# Editing a minibinder along a target strand

A lone tryptophan sits on a helix at a binding site otherwise made of strands and loops. It belongs to our target, a gamma-butyrobetaine hydroxylase-like N-terminal domain-containing protein from Pseudomonadota. Nothing here is measured: every structure and outcome is a prediction.

Target sequence: MTKTGIPIPTAIKLHQKSQQLEVTFPGNSYLLPYEYLRVFSPSAEVRGHGNQEMTLIGGKKNVQITDIEAVGRYAIKLTFDDGHDSGLYTWQTLYELGRDYQTNWHQYLKRLEAAGLARSNDTSVKTFHPKHRD

Starting 88-residue binder: NLLKPFDVQMEIYMEELNEEVIERLIEIAFELAEELGAGPLVLAGDGWFRVIFSFEAEDDESAEEVSEEFRRRFERRFRELLRELEAQ

The binder's second strand pairs with the target's backbone, V42 with target T10 and I12, and A44 with target I12 and L14. Each mutant is built on the best design so far, the baseline. Residues belong to the binder unless marked as the target's.

## 1. F30→S and W48→Y

Q: F30, on the first helix, rests against target T10, and W48, on the third strand, against target L14 and I68. Would you expect these edits to destabilise the complex?

A: Yes, it is likely destabilised. Neither replacement keeps a steady contact, and R50 loses its hydrogen bond to target I68. New contacts elsewhere apparently cannot replace the lost aromatic packing.

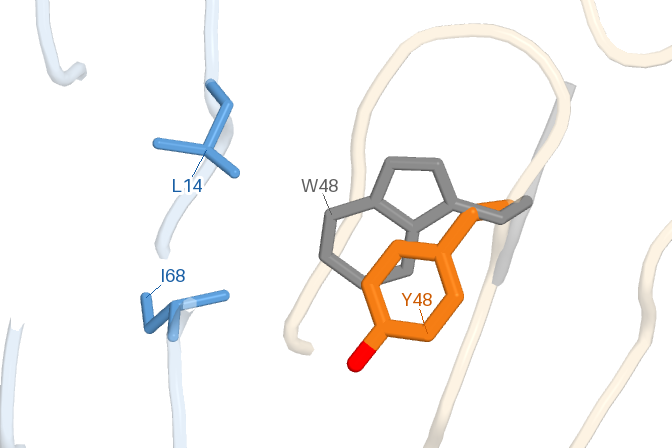
W48→Y beside target L14 and I68, with the old side chain gray, the new one orange and target residues blue. Here and below, any dashes link polar atoms that lie close in one sampled model; the text goes by what most predictions agree on, which may be fewer bonds.

## 2. L43→M

Q: L43, on the second strand, nestles against target I12 and I68. Is methionine harmful or helpful here?

A: Harmful, in the prediction. M43 keeps target I68 and reaches target A70 but leaves I12. Branched leucine may fit this hydrophobic patch better than a flexible chain.

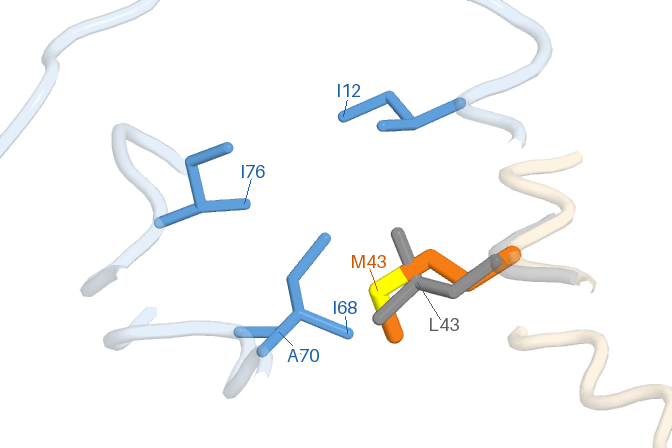
L43→M among target I12, I68, A70 and I76.

## 3. K4→R and G45→K

Q: K4, on the first strand, has no steady partner, and G45, on the second, grazes target L14. Would these edits change binding?

A: Yes, predicted binding is stronger, and this becomes the baseline. K45 lies against target L14 while R4 stays unengaged, and R50's hydrogen bond disappears. Lysine's long hydrocarbon stem plausibly supplies packing that glycine cannot, though neither edit is tested alone.

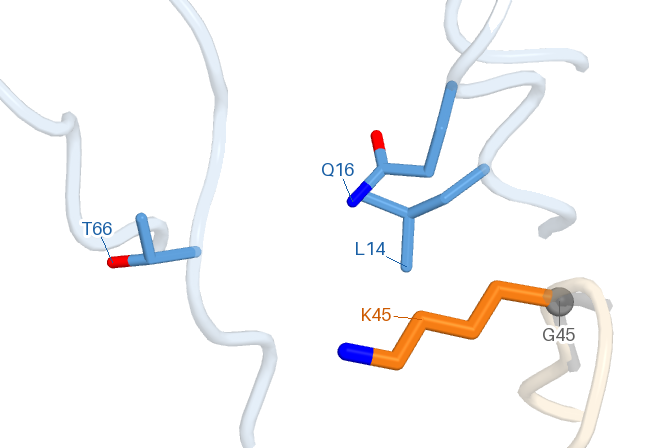
G45→K near target L14, Q16 and T66.

## 4. A44→F

Q: A44 pairs backbones with target I12 and L14. Would phenylalanine destabilise the complex?

A: Yes, likely by a lot. The binder can no longer be placed reliably. Perhaps the ring has no room where the strands meet.

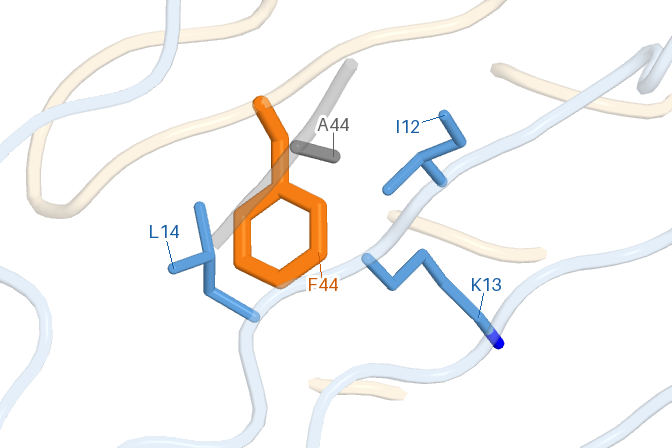
A44→F, overlaid on the earlier pose, with target I12, K13 and L14.

## 5. I22→E and L43→F

Q: I22, on the first helix, brushes target K13, and L43 contacts target I12. Are these edits harmful or helpful?

A: They are predicted to be very harmful, leaving no trustworthy bound structure. Phenylalanine may crowd the hydrophobic patch, but the new charge could also contribute.

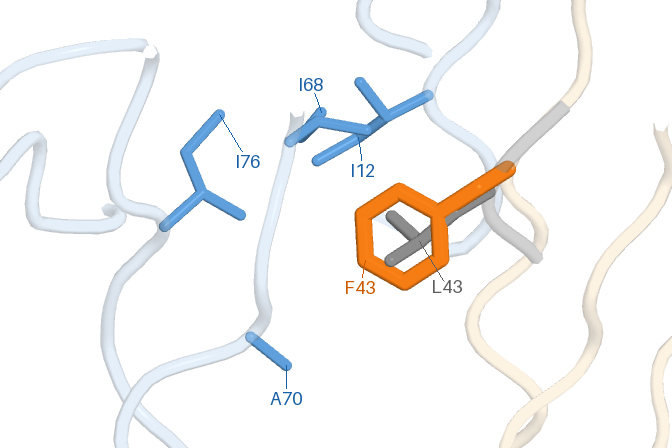
L43→F among target I12, I68, A70 and I76.

## 6. P5→L and D46→P

Q: P5, on the first strand, only skims target R73, and loop residue D46 has no lasting contact. Would this mutant bind differently?

A: Yes, more strongly in the model, so both edits carry forward. L5 leans on target R73 and forms a backbone hydrogen bond to it as F6 loses its own. P46 meets target Q16, L43 reaches target A70, and K45 hydrogen-bonds to target T66's backbone. Moving proline out of a strand and into a loop may suit both segments.

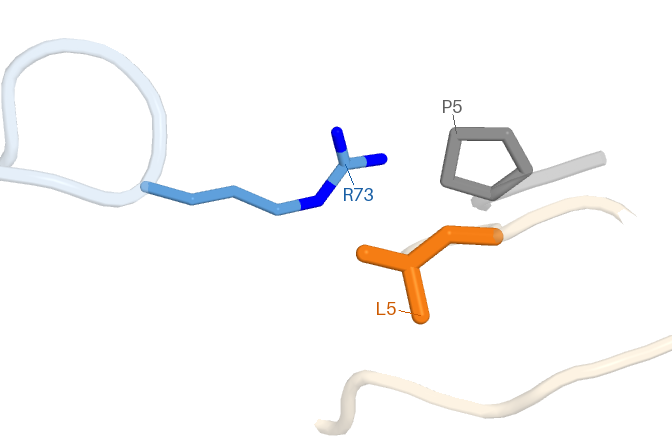
P5→L beside target R73.

## 7. E23→L

Q: E23, on the first helix, forms a salt bridge with target K13. Would you expect leucine to destabilise the complex?

A: Yes, a large loss of stability is predicted. L23 holds no steady contact, which suggests that pairing with the lysine's positive charge matters.

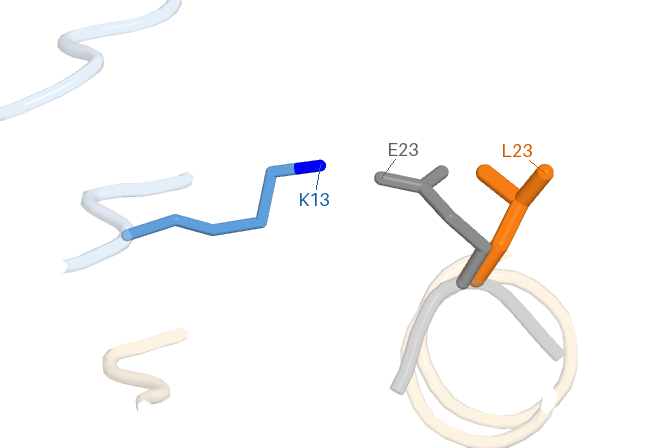
E23→L beside target K13.

## 8. I26→Q

Q: One helical turn along, I26 presses against target K13. Does glutamine harm or help?

A: It is predicted to help, and joins the baseline. Q26 hydrogen-bonds to target K13, and A44 now touches that lysine too. An amide probably suits the charged tip better than a hydrocarbon does.

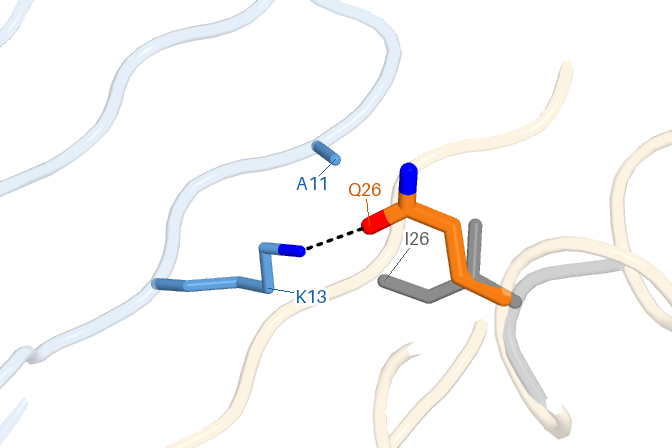
I26→Q near target A11 and K13.

## 9. L41→F and V42→L

Q: On the second strand, L41 touches target P9, T10, I12 and W91, while V42 covers target A11. Would enlarging both alter binding?

A: Yes, computed binding is weaker. F41 loses target T10, while L42 keeps the strand pairing and adds target K13. The first helix gains contacts, but L5, A44 and W48 lose some, so the bulk may shift the fit.

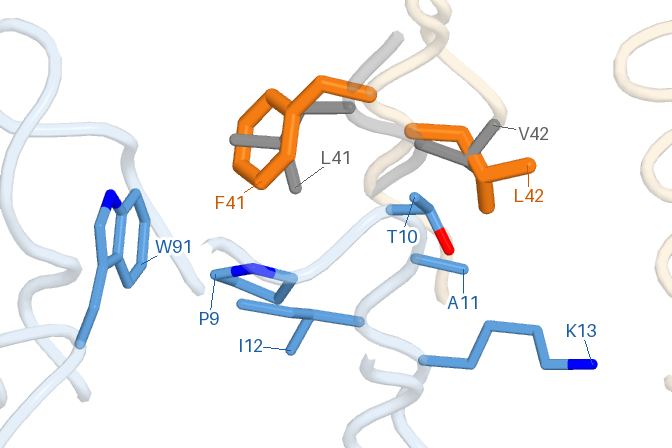
L41→F and V42→L with target P9 through K13 and W91.

## 10. D7→K and Q26→F

Q: D7, on the first strand, makes a salt bridge with target R73, and Q26 hydrogen-bonds to target K13. Would these edits destabilise the complex?

A: Yes, likely severely, and no convincing binding arrangement emerges. Lysine may repel target R73, and phenylalanine cannot supply glutamine's hydrogen bond.

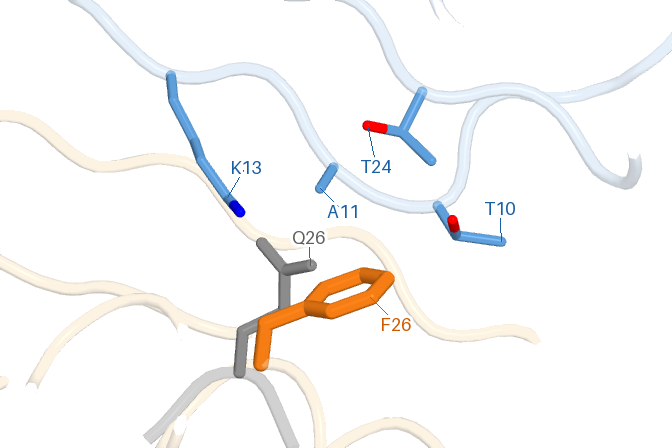
Q26→F near target T10, A11, K13 and T24.

## 11. Q26→F and V42→I

Q: Q26 engages target K13, and V42 sits on target A11 within the strand pairing. Is this combination harmful or helpful?

A: Very harmful, by prediction. I42 preserves valine's contacts. F26 lies against target A11 and K13 without the hydrogen bond, and A44 loses touch with that lysine. This points toward position 26, without isolating it.

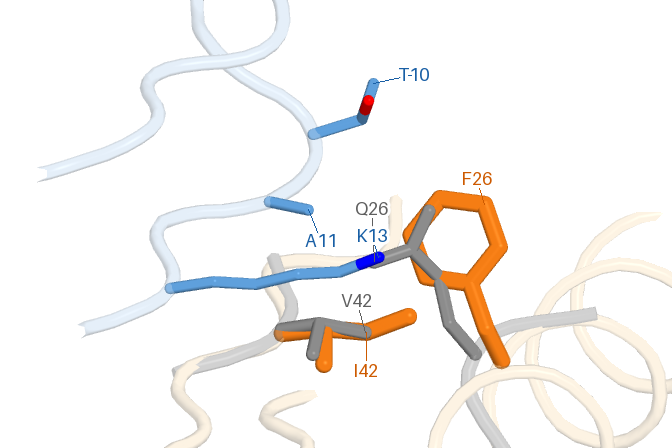
V42→I and Q26→F with target T10, A11 and K13.

## 12. L43→W and P46→F

Q: L43 contacts target I12 and A70, and P46 contacts target Q16. Would two aromatics change binding?

A: Yes, it is expected to be far weaker, with no dependable placement. Tryptophan may overfill the patch, and losing proline may loosen the loop.

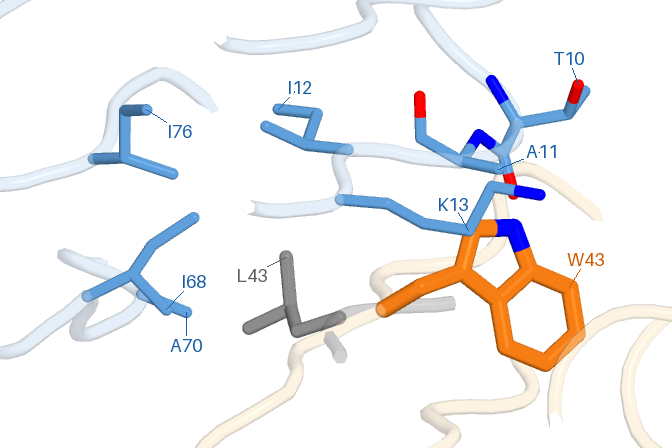
L43→W, overlaid on the earlier pose, near target I12, I68, A70 and I76.

## 13. F6→E and V42→Q

Q: F6 grazes target R73, while V42 pairs with the target strand and covers target A11. Would polar replacements destabilise the complex?

A: Yes, a steep drop is predicted, and the bound geometry is uncertain. Burying glutamine may be costly, and losing F6 could disturb the binder's own fold.

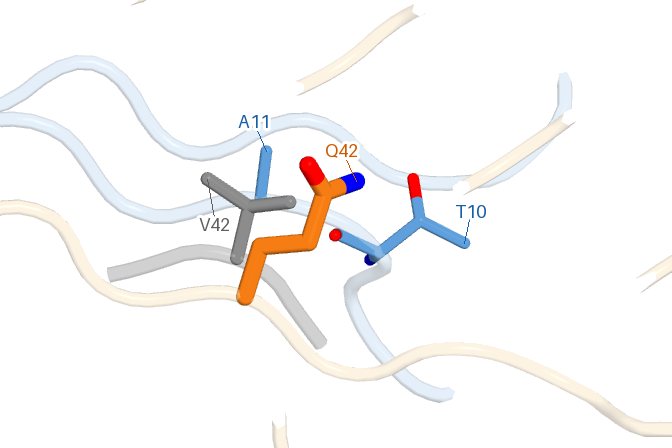
V42→Q, overlaid on the earlier pose, with target T10 and A11.

## 14. P40→Q and L41→A

Q: P40 rests on target T10, and L41 spans target P9, T10, I12 and W91. Do these edits harm or help?

A: They are predicted to do great harm. Both replacements hardly reach the target, and L5, F30 and A44 lose packing, although E19 and L43 gain contacts. The second strand has probably lost a hydrophobic anchor.

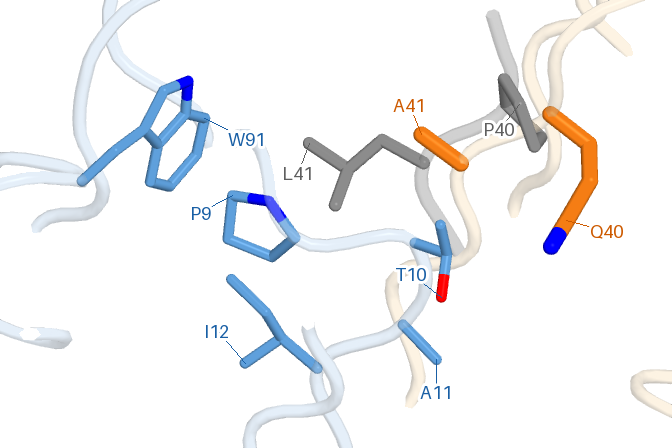
L41→A and P40→Q with target P9 through I12 and W91.

## 15. L5→I

Q: L5 holds target R73 through packing and a backbone hydrogen bond. Would isoleucine bind any differently?

A: No, predicted binding is essentially unchanged, and the baseline keeps leucine. I5 makes both contacts, as seems reasonable for a similarly sized hydrophobe.

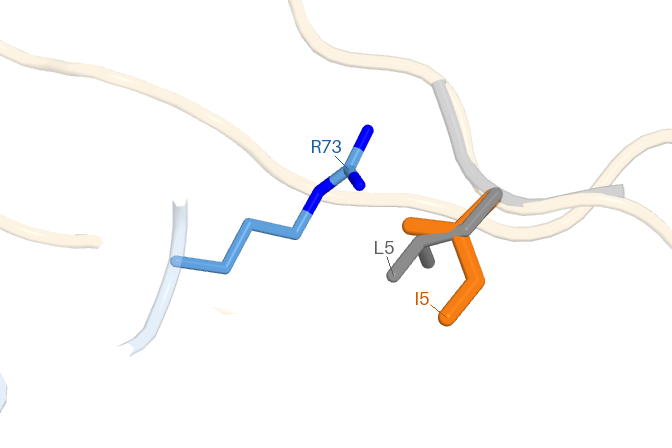
L5→I beside target R73.

## 16. Q26→E and P40→V

Q: Q26 hydrogen-bonds to target K13, and P40 touches target T10. Would you expect these edits to destabilise the complex?

A: Yes, it is likely less stable. E26 forms a salt bridge with target K13, V40 retains target T10, and L41 adds target A11, while A44 loses its lysine contact. These contacts do not readily explain the decline.

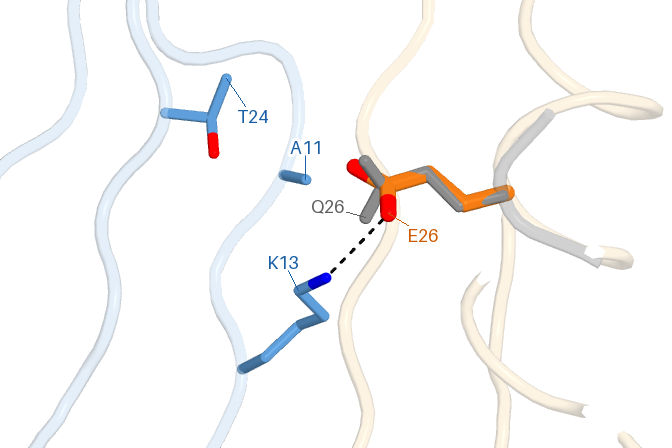
Q26→E near target A11, K13 and T24.

## 17. Q26→R and L41→Y

Q: Q26 partners target K13, and L41 fills the patch beside target W91. Are these edits harmful or helpful?

A: Very harmful in the model, which finds no reliable complex. Arginine may repel the lysine, and tyrosine may be too bulky for leucine's place.

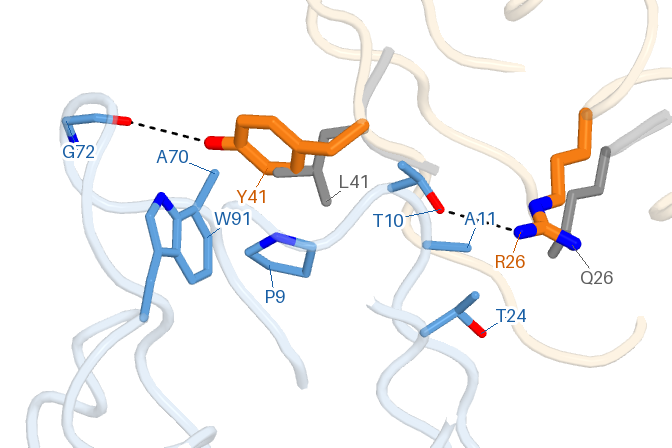
L41→Y and Q26→R near target P9, T10, A11 and W91.

## What this target wants

The best design is mutant 8, carrying K4→R, P5→L, I26→Q, G45→K and D46→P. Its predicted binding is far better than the starting design's.

Final sequence: NLLRLFDVQMEIYMEELNEEVIERLQEIAFELAEELGAGPLVLAKPGWFRVIFSFEAEDDESAEEVSEEFRRRFERRFRELLRELEAQ

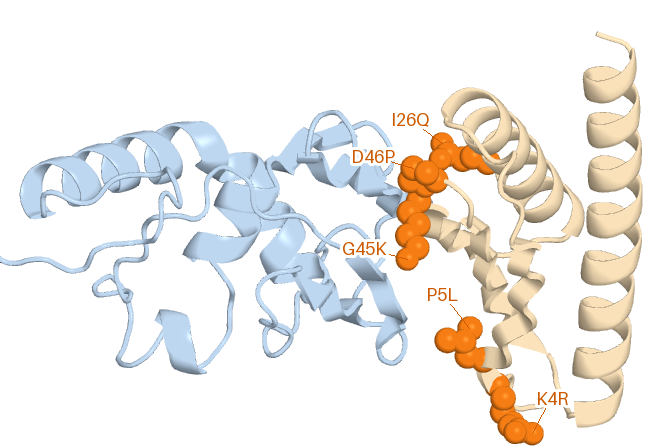
The final complex, with the target pale blue, the binder pale orange and changed side chains as orange spheres.

The predictions favor a strand paired to the target through V42 and A44, with compact nonpolar side chains at both. Leucine suits position 41, beside target W91, and position 43, against target I12 and A70. Further along, they favor K45, which ends up touching target L14 and T66 and forming a salt bridge with target D67, followed by a loop proline against target Q16.

Around that strand, they favor neutral Q26 facing target K13, and keeping acidic E23, although its salt bridge is not among the final contacts. Target R73 is served by acidic D7 and either leucine or isoleucine at position 5. F30, P40 and W48 appear worth retaining.

They disfavor aromatics at 41, 43 and 44, a shrunken 41, a polar 42, and positive charges facing target K13 or R73. Much of this rests on paired edits, so the clearest individual predictions concern positions 5, 23, 26, 43 and 44.